Side-chain edits in an antibody Fv designed against a bacterial VapC toxin

A protein surface that mixes exposed nonpolar side chains with acidic and basic ones poses a chemical problem: a binder must displace water without leaving polar groups buried and unpartnered. The site considered here is such a surface, formed by helices and adjoining loops on a VapC family toxin from a bacterial type II toxin-antitoxin system. All structures and effects on binding described below are computed by a structure prediction model, not measured in a laboratory.

Target sequence: MNMRRFPKMHVFDANALIAWLRNEPGADEVRKLLLTSPICMAHAINYCEVFYDMIRVEGEEAAQKAMDDLQEVGVTYRDDMNITLCQTAGHIKAVFKRVSLADCFAMALAKQEGATLVTSDHHEFDPLVDKGICKIQFFR

Starting Fv: VH: EVQLQESGPGLVKPSQSLSLTCTVTGYTITNVVIRNWLRQLPGNKLEWMGYIKSKRMIDYNPSLKRRISITRDTSKNQFFLQLNSVTTEDTATYYCARIAFDGFKTDYYWGQGTSVTVSS VL: DIQMTQTTSSLSASLGDRVTISCRASQDIEDLLNWYQQKPDGTVKLLIYYASRLYSGVPSRFSGSGSGTDYSLTISNLDQDDIATYFCQQLDGLPSTFGGGTKLEIK

Predicted structure:
């Protein structure tokens, strides 16, 4: 099968990945996206956020297991850090002060790929929904 | 060129366990793989039984959840169905199916099907 | 569970005809719907995924349409090889469920 026609693509922020890993509210919606989306990815910075959150809550061994689980389930690790992506993230951060830099990179990656950003952070992202930057899907 | 073949006993007695193997051969995508078991009951009724994608991503049909187990052996490119405590209502043709993605293309193949009768 | 209804269980048509097979979901399934062909020997093949996307290797005379709760498979220029039973499947909800099938016969 060739996926040359507009495949569904999703970029996950750290909260979405953590919700799935820890079976928090909204985990079933993230699980459905992981199953039905042919292309799932997360920026390296958001992977880092999952890692340090898991260390803090459950320790180093659990954090490493979480990284392995994300890669096994098919969440592609994206370490894009070229000038263009950084400037896109920077423009988002400059205009939308409340959006964390990590989430600006997630959004920049989603924009670059034509993907939908999956998040639970209404406080950060509600103001951006209609700005045409990328599609945003709230899993809770 | 990708082929899936179900194998296992064609006759199982009530209250016993049904065990089936799906063997995948030929060139295939290995990046992201979803391995399904399905069955066709009398009257052409197709039923999704469950899938395994990863250690943490396995789902079963709630109607079977207490009796079903799906496992895999990726080194042999095989996956397995176990259905415990069978009754005559488990008489069906059983299919395995495999969805695989490499980021550019999707392969989706069904096995040929194997008939299983549950009878005394 | 999401119920999938194919109200037509059997359909008879002539070579060269165009037929449409309907499938209705009990709730919005957001285009997460596949169409399958099951030949008389039991062989099952995917035809359409995501409601309207043609699977690789499937002839273009097959097409899928619909949205929300109402979906259709259209087969144009019917061929003897199209004698089969056609099933829809929703992949939006757990458990995934199938329609009851539509058997196509050629007069």
């Amino acid at each position: 099968m060739n996926m040359r026609r507009f495949p569904k693509m999703h970029v996950f922020d750290a909260n979405a990945l953590i919700a799935w890993l820890r079976n928090e509210p909204g985990a079933d919606e993230v699980r459905k996206l992981l199953l039905t989306s042919p292309i799932c990815m997360a920026h390296a910075i958001n992977y880092c956020e999952v890692f340090y959150d898991m260390i803090r809550v459950e320790g180093e061994e659990a954090a490493q297991k979480a990284m392995d689980d994300l890669q096994e389930v098919g969440v592609t690790y994206r370490d894009d850090m070229n000038i263009t992506l950084c400037q896109t993230a920077g423009h988002i951060k400059a205009v939308f002060k409340r959006v964390s830099l990590a989430d600006c990179f997630a959004m920049a990656l989603a924009k670059q790929e034509g993907a939908t950003l999956v998040t639970s952070d209404h406080h950060e992202f509600d103001p951006l929904v209609d700005k045409g930057i990328c599609k945003i899907q709230f899993f809770r | 060129e990708v082929q899936l073949q179900e194998s296992g006993p064609g006759l199982v007695k009530p209250s016993q366990s049904l065990s089936l193997t799906c063997t995948v051969t030929g060139y295939t995508i290995t990046n992201v793989v979803i391995r399904n078991w399905l069955r066709q009951l009398p009257g052409n009724k197709l039923e999704w039984m469950g899938y395994i994608k990863s250690k943490r991503m396995i789902d079963y049909n709630p109607s079977l959840k207490r009796r079903i187990s799906i496992t895999r052996d990726t080194s042999k490119n095989q996956f397995f169905l176990q259905l415990n405590s069978v009754t005559t209502e488990d008489t069906a043709t059983y299919y395995c199916a495999r969805i695989a993605f490499d980021g550019f293309k999707t392969d989706y193949y069904w096995g040929q099907g194997t008939s299983v009768t549950v009878s005394s | 569970d999401i119920q999938m209804t194919q109200t037509t269980s059997s359909l008879s048509a002539s070579l060269g005809d165009r037929v449409t097979i309907s499938c209705r979901a009990s709730q919005d399934i957001e285009d997460l719907l596949n169409w399958y062909q099951q030949k008389p020997d039991g062989t099952v093949k995917l035809l359409i995924y995501y409601a309207s996307r043609l699977y690789s290797g499937v002839p273009s005379r097959f097409s899928g349409s619909g949205s929300g709760t109402d979906y259709s498979l259209t087969i144009s220029n019917l061929d003897q090889d199209d004698i089969a039973t056609y099933f829809c499947q929703q992949l939006d909800g757990l458990p995934s469920t199938f329609g009851g099938g539509t058997k196509l016969e050629i007069k």

Binder residues are marked HC for the heavy chain and LC for the light chain. Numbering is sequential along each chain and follows no antibody scheme. Each variant is made from, and compared with, the incumbent, the best design up to that point.

In the starting model, CDR-H2 supplies much of the interface. HC Y51 and HC M57 join HC I34 of CDR-H1 around target L35, while HC K53 lies against target V73. Salt bridges link HC R56, HC D59, HC R72 and LC D92 to target D69, R31, E72 and K32, respectively.

The first variant, HC S54N with LC Y49F/D92W, is predicted to bind far more weakly. In the incumbent, HC S54 rests on target E72, LC D92 pairs with target K32, and LC Y49 has no persistent contact. The variant cannot be placed reliably on the target, so its contacts are unknown. Trading a salt bridge for a bulky indole may contribute, but the edits cannot be judged separately.

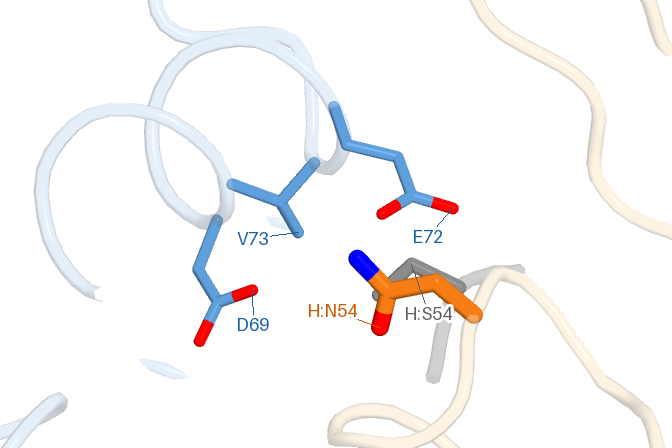
HC S54N near target D69, E72 and V73, with the old side chain in gray, the new one in orange and target residues in blue. Each close-up shows one of several predicted models, with close polar atoms joined by dashes; some don't hold up in repeat predictions, and the text doesn't count them.

HC V32F is computed to be unfavorable. This CDR-H1 valine only grazes target V73 and G74, whereas the phenylalanine sits against G74, and HC F101 additionally reaches target I39. The added contacts do not explain the decline, and the valine stays.

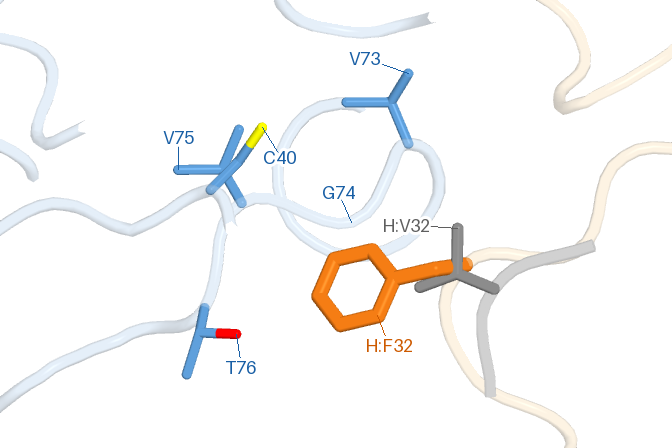
HC V32F beside target C40, V73, G74, V75 and T76.

With HC M57G, predicted affinity falls sharply. The methionine lies among target R31, L34, L35 and V73, where a long, flexible, nonpolar side chain can follow an uneven surface. With glycine, the model finds no dependable binding arrangement. Lost packing is the likely cause, although glycine may also loosen the CDR-H2 backbone.

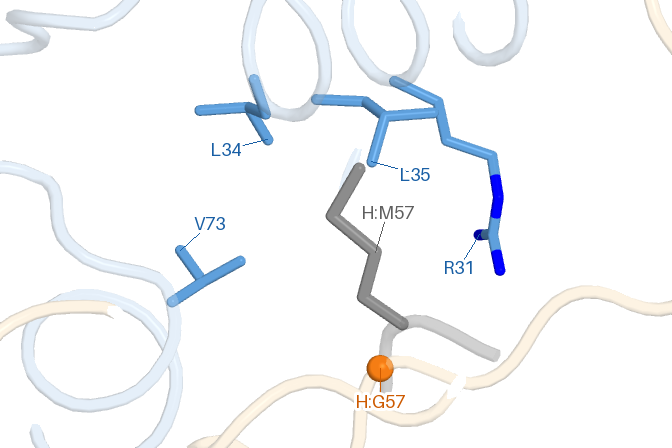
HC M57G laid onto the incumbent's pose, with target R31, L34, L35 and V73.

The variant carrying HC S54A/D59T and LC D92G is expected to be a much weaker binder. It removes the hydroxyl beside target E72 and the carboxylates paired with target R31 and K32, and its position on the target is uncertain. Losing two salt bridges to adjacent basic residues is a plausible reason, though no edit is isolated. The starting design remains the incumbent.

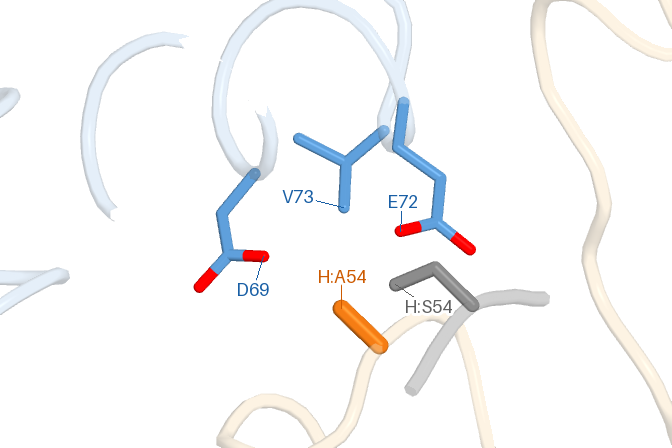
HC S54A near target D69, E72 and V73.

HC F101R leaves predicted affinity about the same. The arginine in CDR-H3 leans on target P38 as the phenylalanine does, suggesting that this contact needs no aromatic ring. The Fv also shifts: HC F104 meets target M9, the LC G66 backbone hydrogen-bonds to target R5, and LC Y50 leaves target K8. These changes may offset one another, and the edit is not kept.

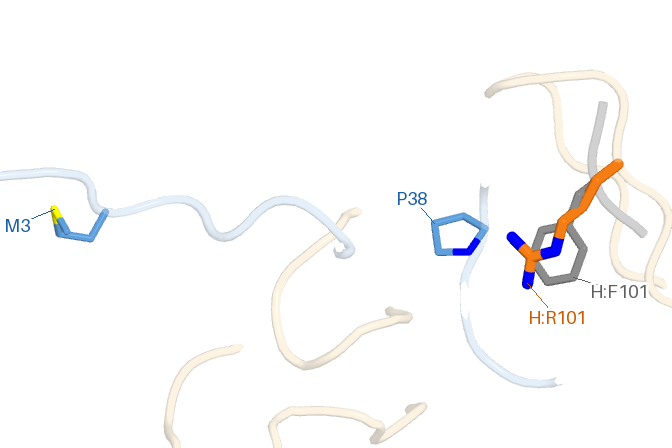
HC F101R with target M3 and P38.

HC I99V/F101K combined with LC D92N is predicted to strengthen binding. Neither residue at HC 99 engages the target consistently. The lysine at HC 101 gives up packing against target P38 and merely brushes T36 through P38, while LC N92 holds target K32 by a hydrogen bond instead of a salt bridge. Elsewhere, LC Y50 loses target K8, and HC F104 settles against target M9 and I39. That nonpolar contact may underlie the gain, but it cannot be assigned to one edit. All three pass into the new incumbent.

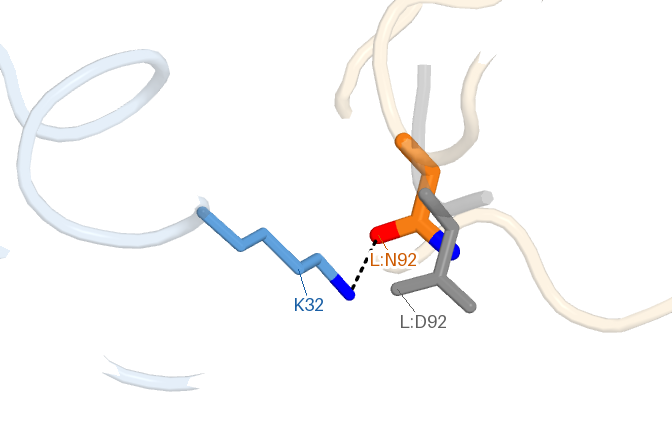
LC D92N beside target K32.

The HC S54I variant is predicted to bind more tightly. Where serine touches only target E72, isoleucine spans D69, E72 and V73. Its branched hydrocarbon probably suits the valine and the methylene groups of the two acidic residues. HC I34 also gains packing against target L35 relative to the incumbent, and HC R56 no longer sits near the like charge of target K65. These gains apparently outweigh the loss of a backbone hydrogen bond from HC R56 to target R31 and of contact between HC M57 and target V73. The edit is carried forward.

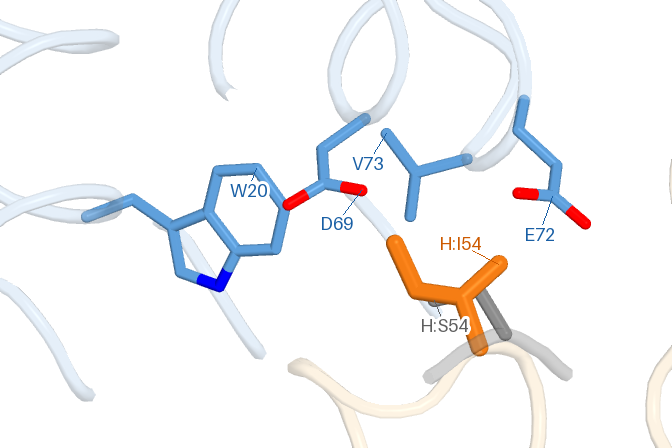
HC S54I among target W20, D69, E72 and V73.

HC K101A is computed to be roughly neutral. The lysine only skims target T36, S37 and P38, and alanine makes no lasting contact, so in this incumbent there seems to be little to lose. Lysine is retained.

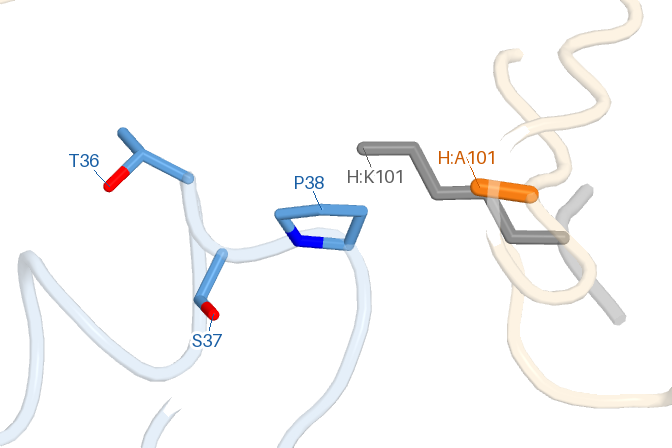
HC K101A near target T36, S37 and P38.

Predicted affinity is essentially unchanged by LC Y50H. Both tyrosine and histidine lie against target P7, suggesting that either flat ring in CDR-L2 can cover the proline. The incumbent keeps its tyrosine.

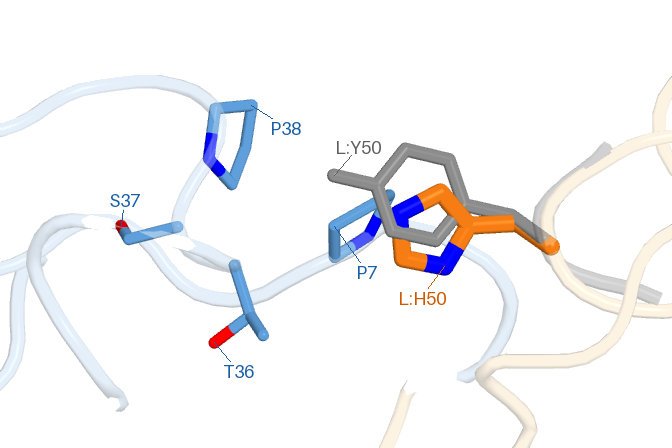
LC Y50H with target P7, T36, S37 and P38.

With HC K53F, predicted affinity rises. The lysine both packs against target V73 and donates hydrogen bonds to the backbone of target L34 and V73; phenylalanine preserves only the packing. Meanwhile, HC K101 forms hydrogen bonds to the backbone of target L34 and S37, and HC I54 reaches target W20. A reasonable inference is that the ring extends the nonpolar patch while another lysine takes over the task of satisfying the target backbone. This variant becomes the incumbent.

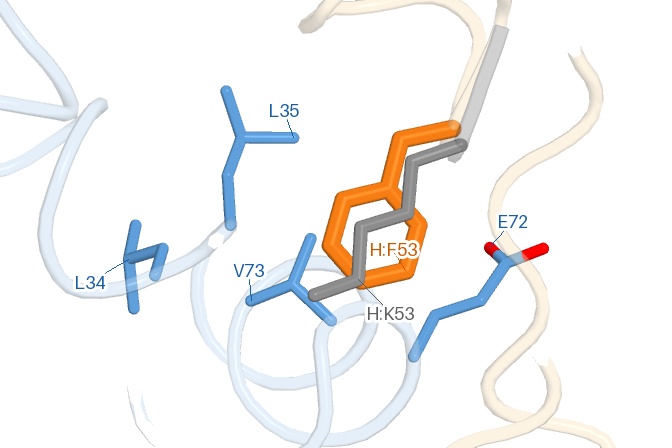
HC K53F among target L34, L35, E72 and V73.

HC I29N/K55E/D102N is computed to be favorable. These positions, one in each heavy-chain CDR, have no stable contact with the target before or after editing. The contacts therefore offer no explanation, and no single edit can be credited. All three are carried forward.

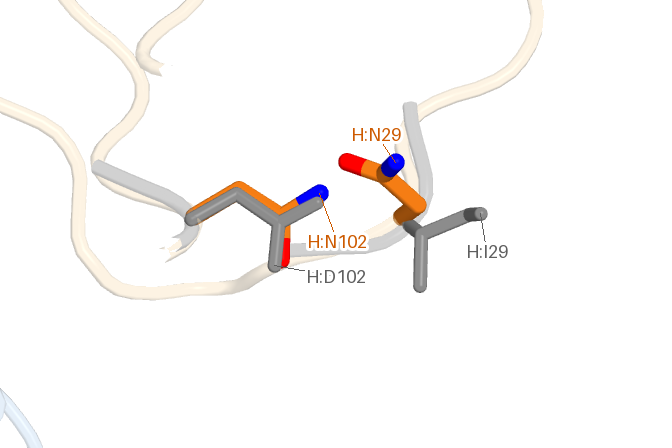
HC I29N/D102N, with no target residue close enough to be drawn.

HC F53Y/I54S/K101I is predicted to weaken binding greatly. The tyrosine keeps contact with target V73 and adds a hydrogen bond to its backbone. Serine, however, scarcely reaches target E72 and V73, whereas HC I54 covers both along with target W20 and D69. Isoleucine at HC 101 cannot replace the lysine's hydrogen bonds to target L34 and S37. HC V32 also loses target V73, and HC F104 loses target P7 and P38. The losses at HC 54 and HC 101 seem the likeliest causes, though their shares are unresolved, and the variant is discarded.

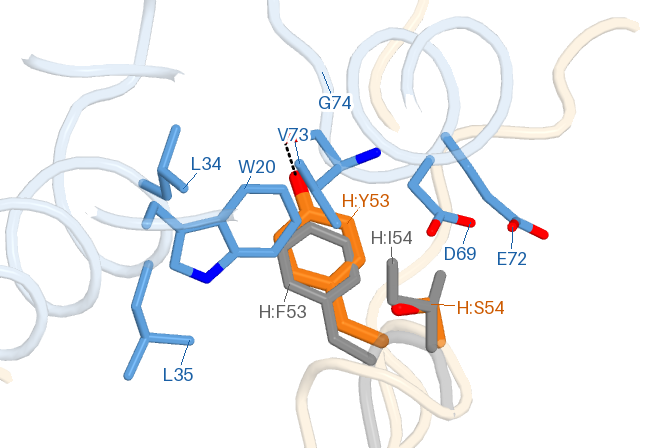
HC F53Y/I54S with target W20, L34, L35, D69, E72, V73 and G74.

HC M57F with LC Y50I/L54F is expected to bind about as well as the incumbent. Phenylalanine at HC 57 covers target W20, R31, L34 and L35 just as methionine does, consistent with a need for nonpolar bulk more than for one particular shape. LC I50 lacks the tyrosine's contact with target P7, and LC 54 makes no regular contact in either form. HC F53 gains target L35 while LC R53 loses target F6. Opposing effects could be cancelling, and none of the edits is adopted.

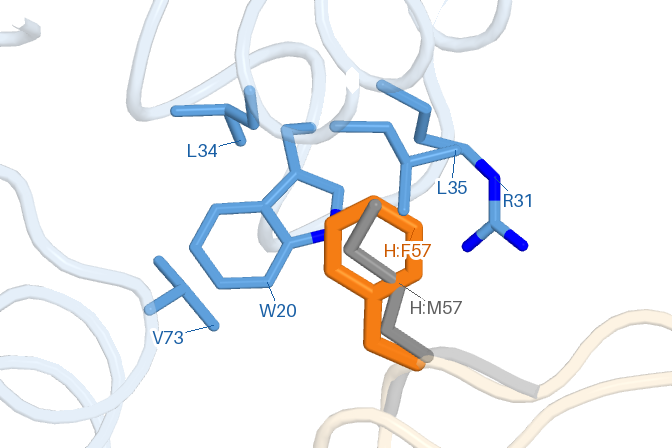
HC M57F among target W20, R31, L34, L35 and V73.

LC E30P makes no appreciable difference to predicted binding. The CDR-L1 glutamate forms a salt bridge with target K32, and proline supplies no replacement contact. The pair may contribute little, as is common when water competes for both charges. The incumbent stands.

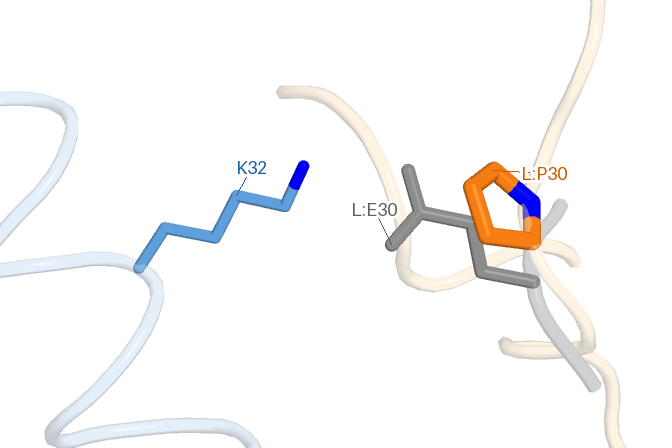
LC E30P beside target K32.

The best design overall carries HC I29N/K53F/S54I/K55E/I99V/F101K/D102N and LC D92N. It is predicted to bind far more tightly than the starting Fv, and its interface is modelled with confidence.

Final Fv: VH: EVQLQESGPGLVKPSQSLSLTCTVTGYTNTNVVIRNWLRQLPGNKLEWMGYIFIERMIDYNPSLKRRISITRDTSKNQFFLQLNSVTTEDTATYYCARVAKNGFKTDYYWGQGTSVTVSS VL: DIQMTQTTSSLSASLGDRVTISCRASQDIEDLLNWYQQKPDGTVKLLIYYASRLYSGVPSRFSGSGSGTDYSLTISNLDQDDIATYFCQQLNGLPSTFGGGTKLEIK

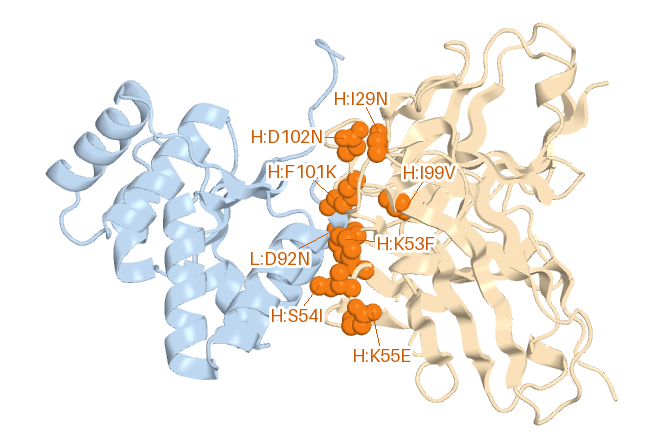
The whole final complex, with the target in pale blue, the binder in pale orange and side chains that differ from the start as orange spheres.

Against this target, the predictions favor substantial nonpolar side chains in CDR-H2, covering target W20, L34, L35 and V73. Single edits support phenylalanine at HC 53, isoleucine at HC 54 and methionine at HC 57, where phenylalanine also appears tolerated. HC F104 covers a second patch at target P7, M9, P38 and I39, and HC R56, D59 and R72 pair with target D69, R31 and E72, although none of these four binder residues is tested alone. Lysine at HC 101 is dispensable while HC 53 is lysine, but appears useful as a donor to the target backbone once HC 53 is phenylalanine. The light-chain edge is more permissive, accepting histidine at LC 50 and the loss of charge at LC 30. The predictions argue against stripping bulk from HC 54 or HC 57, placing phenylalanine at HC 32 and, less certainly, removing the partners of target R31 and K32 together.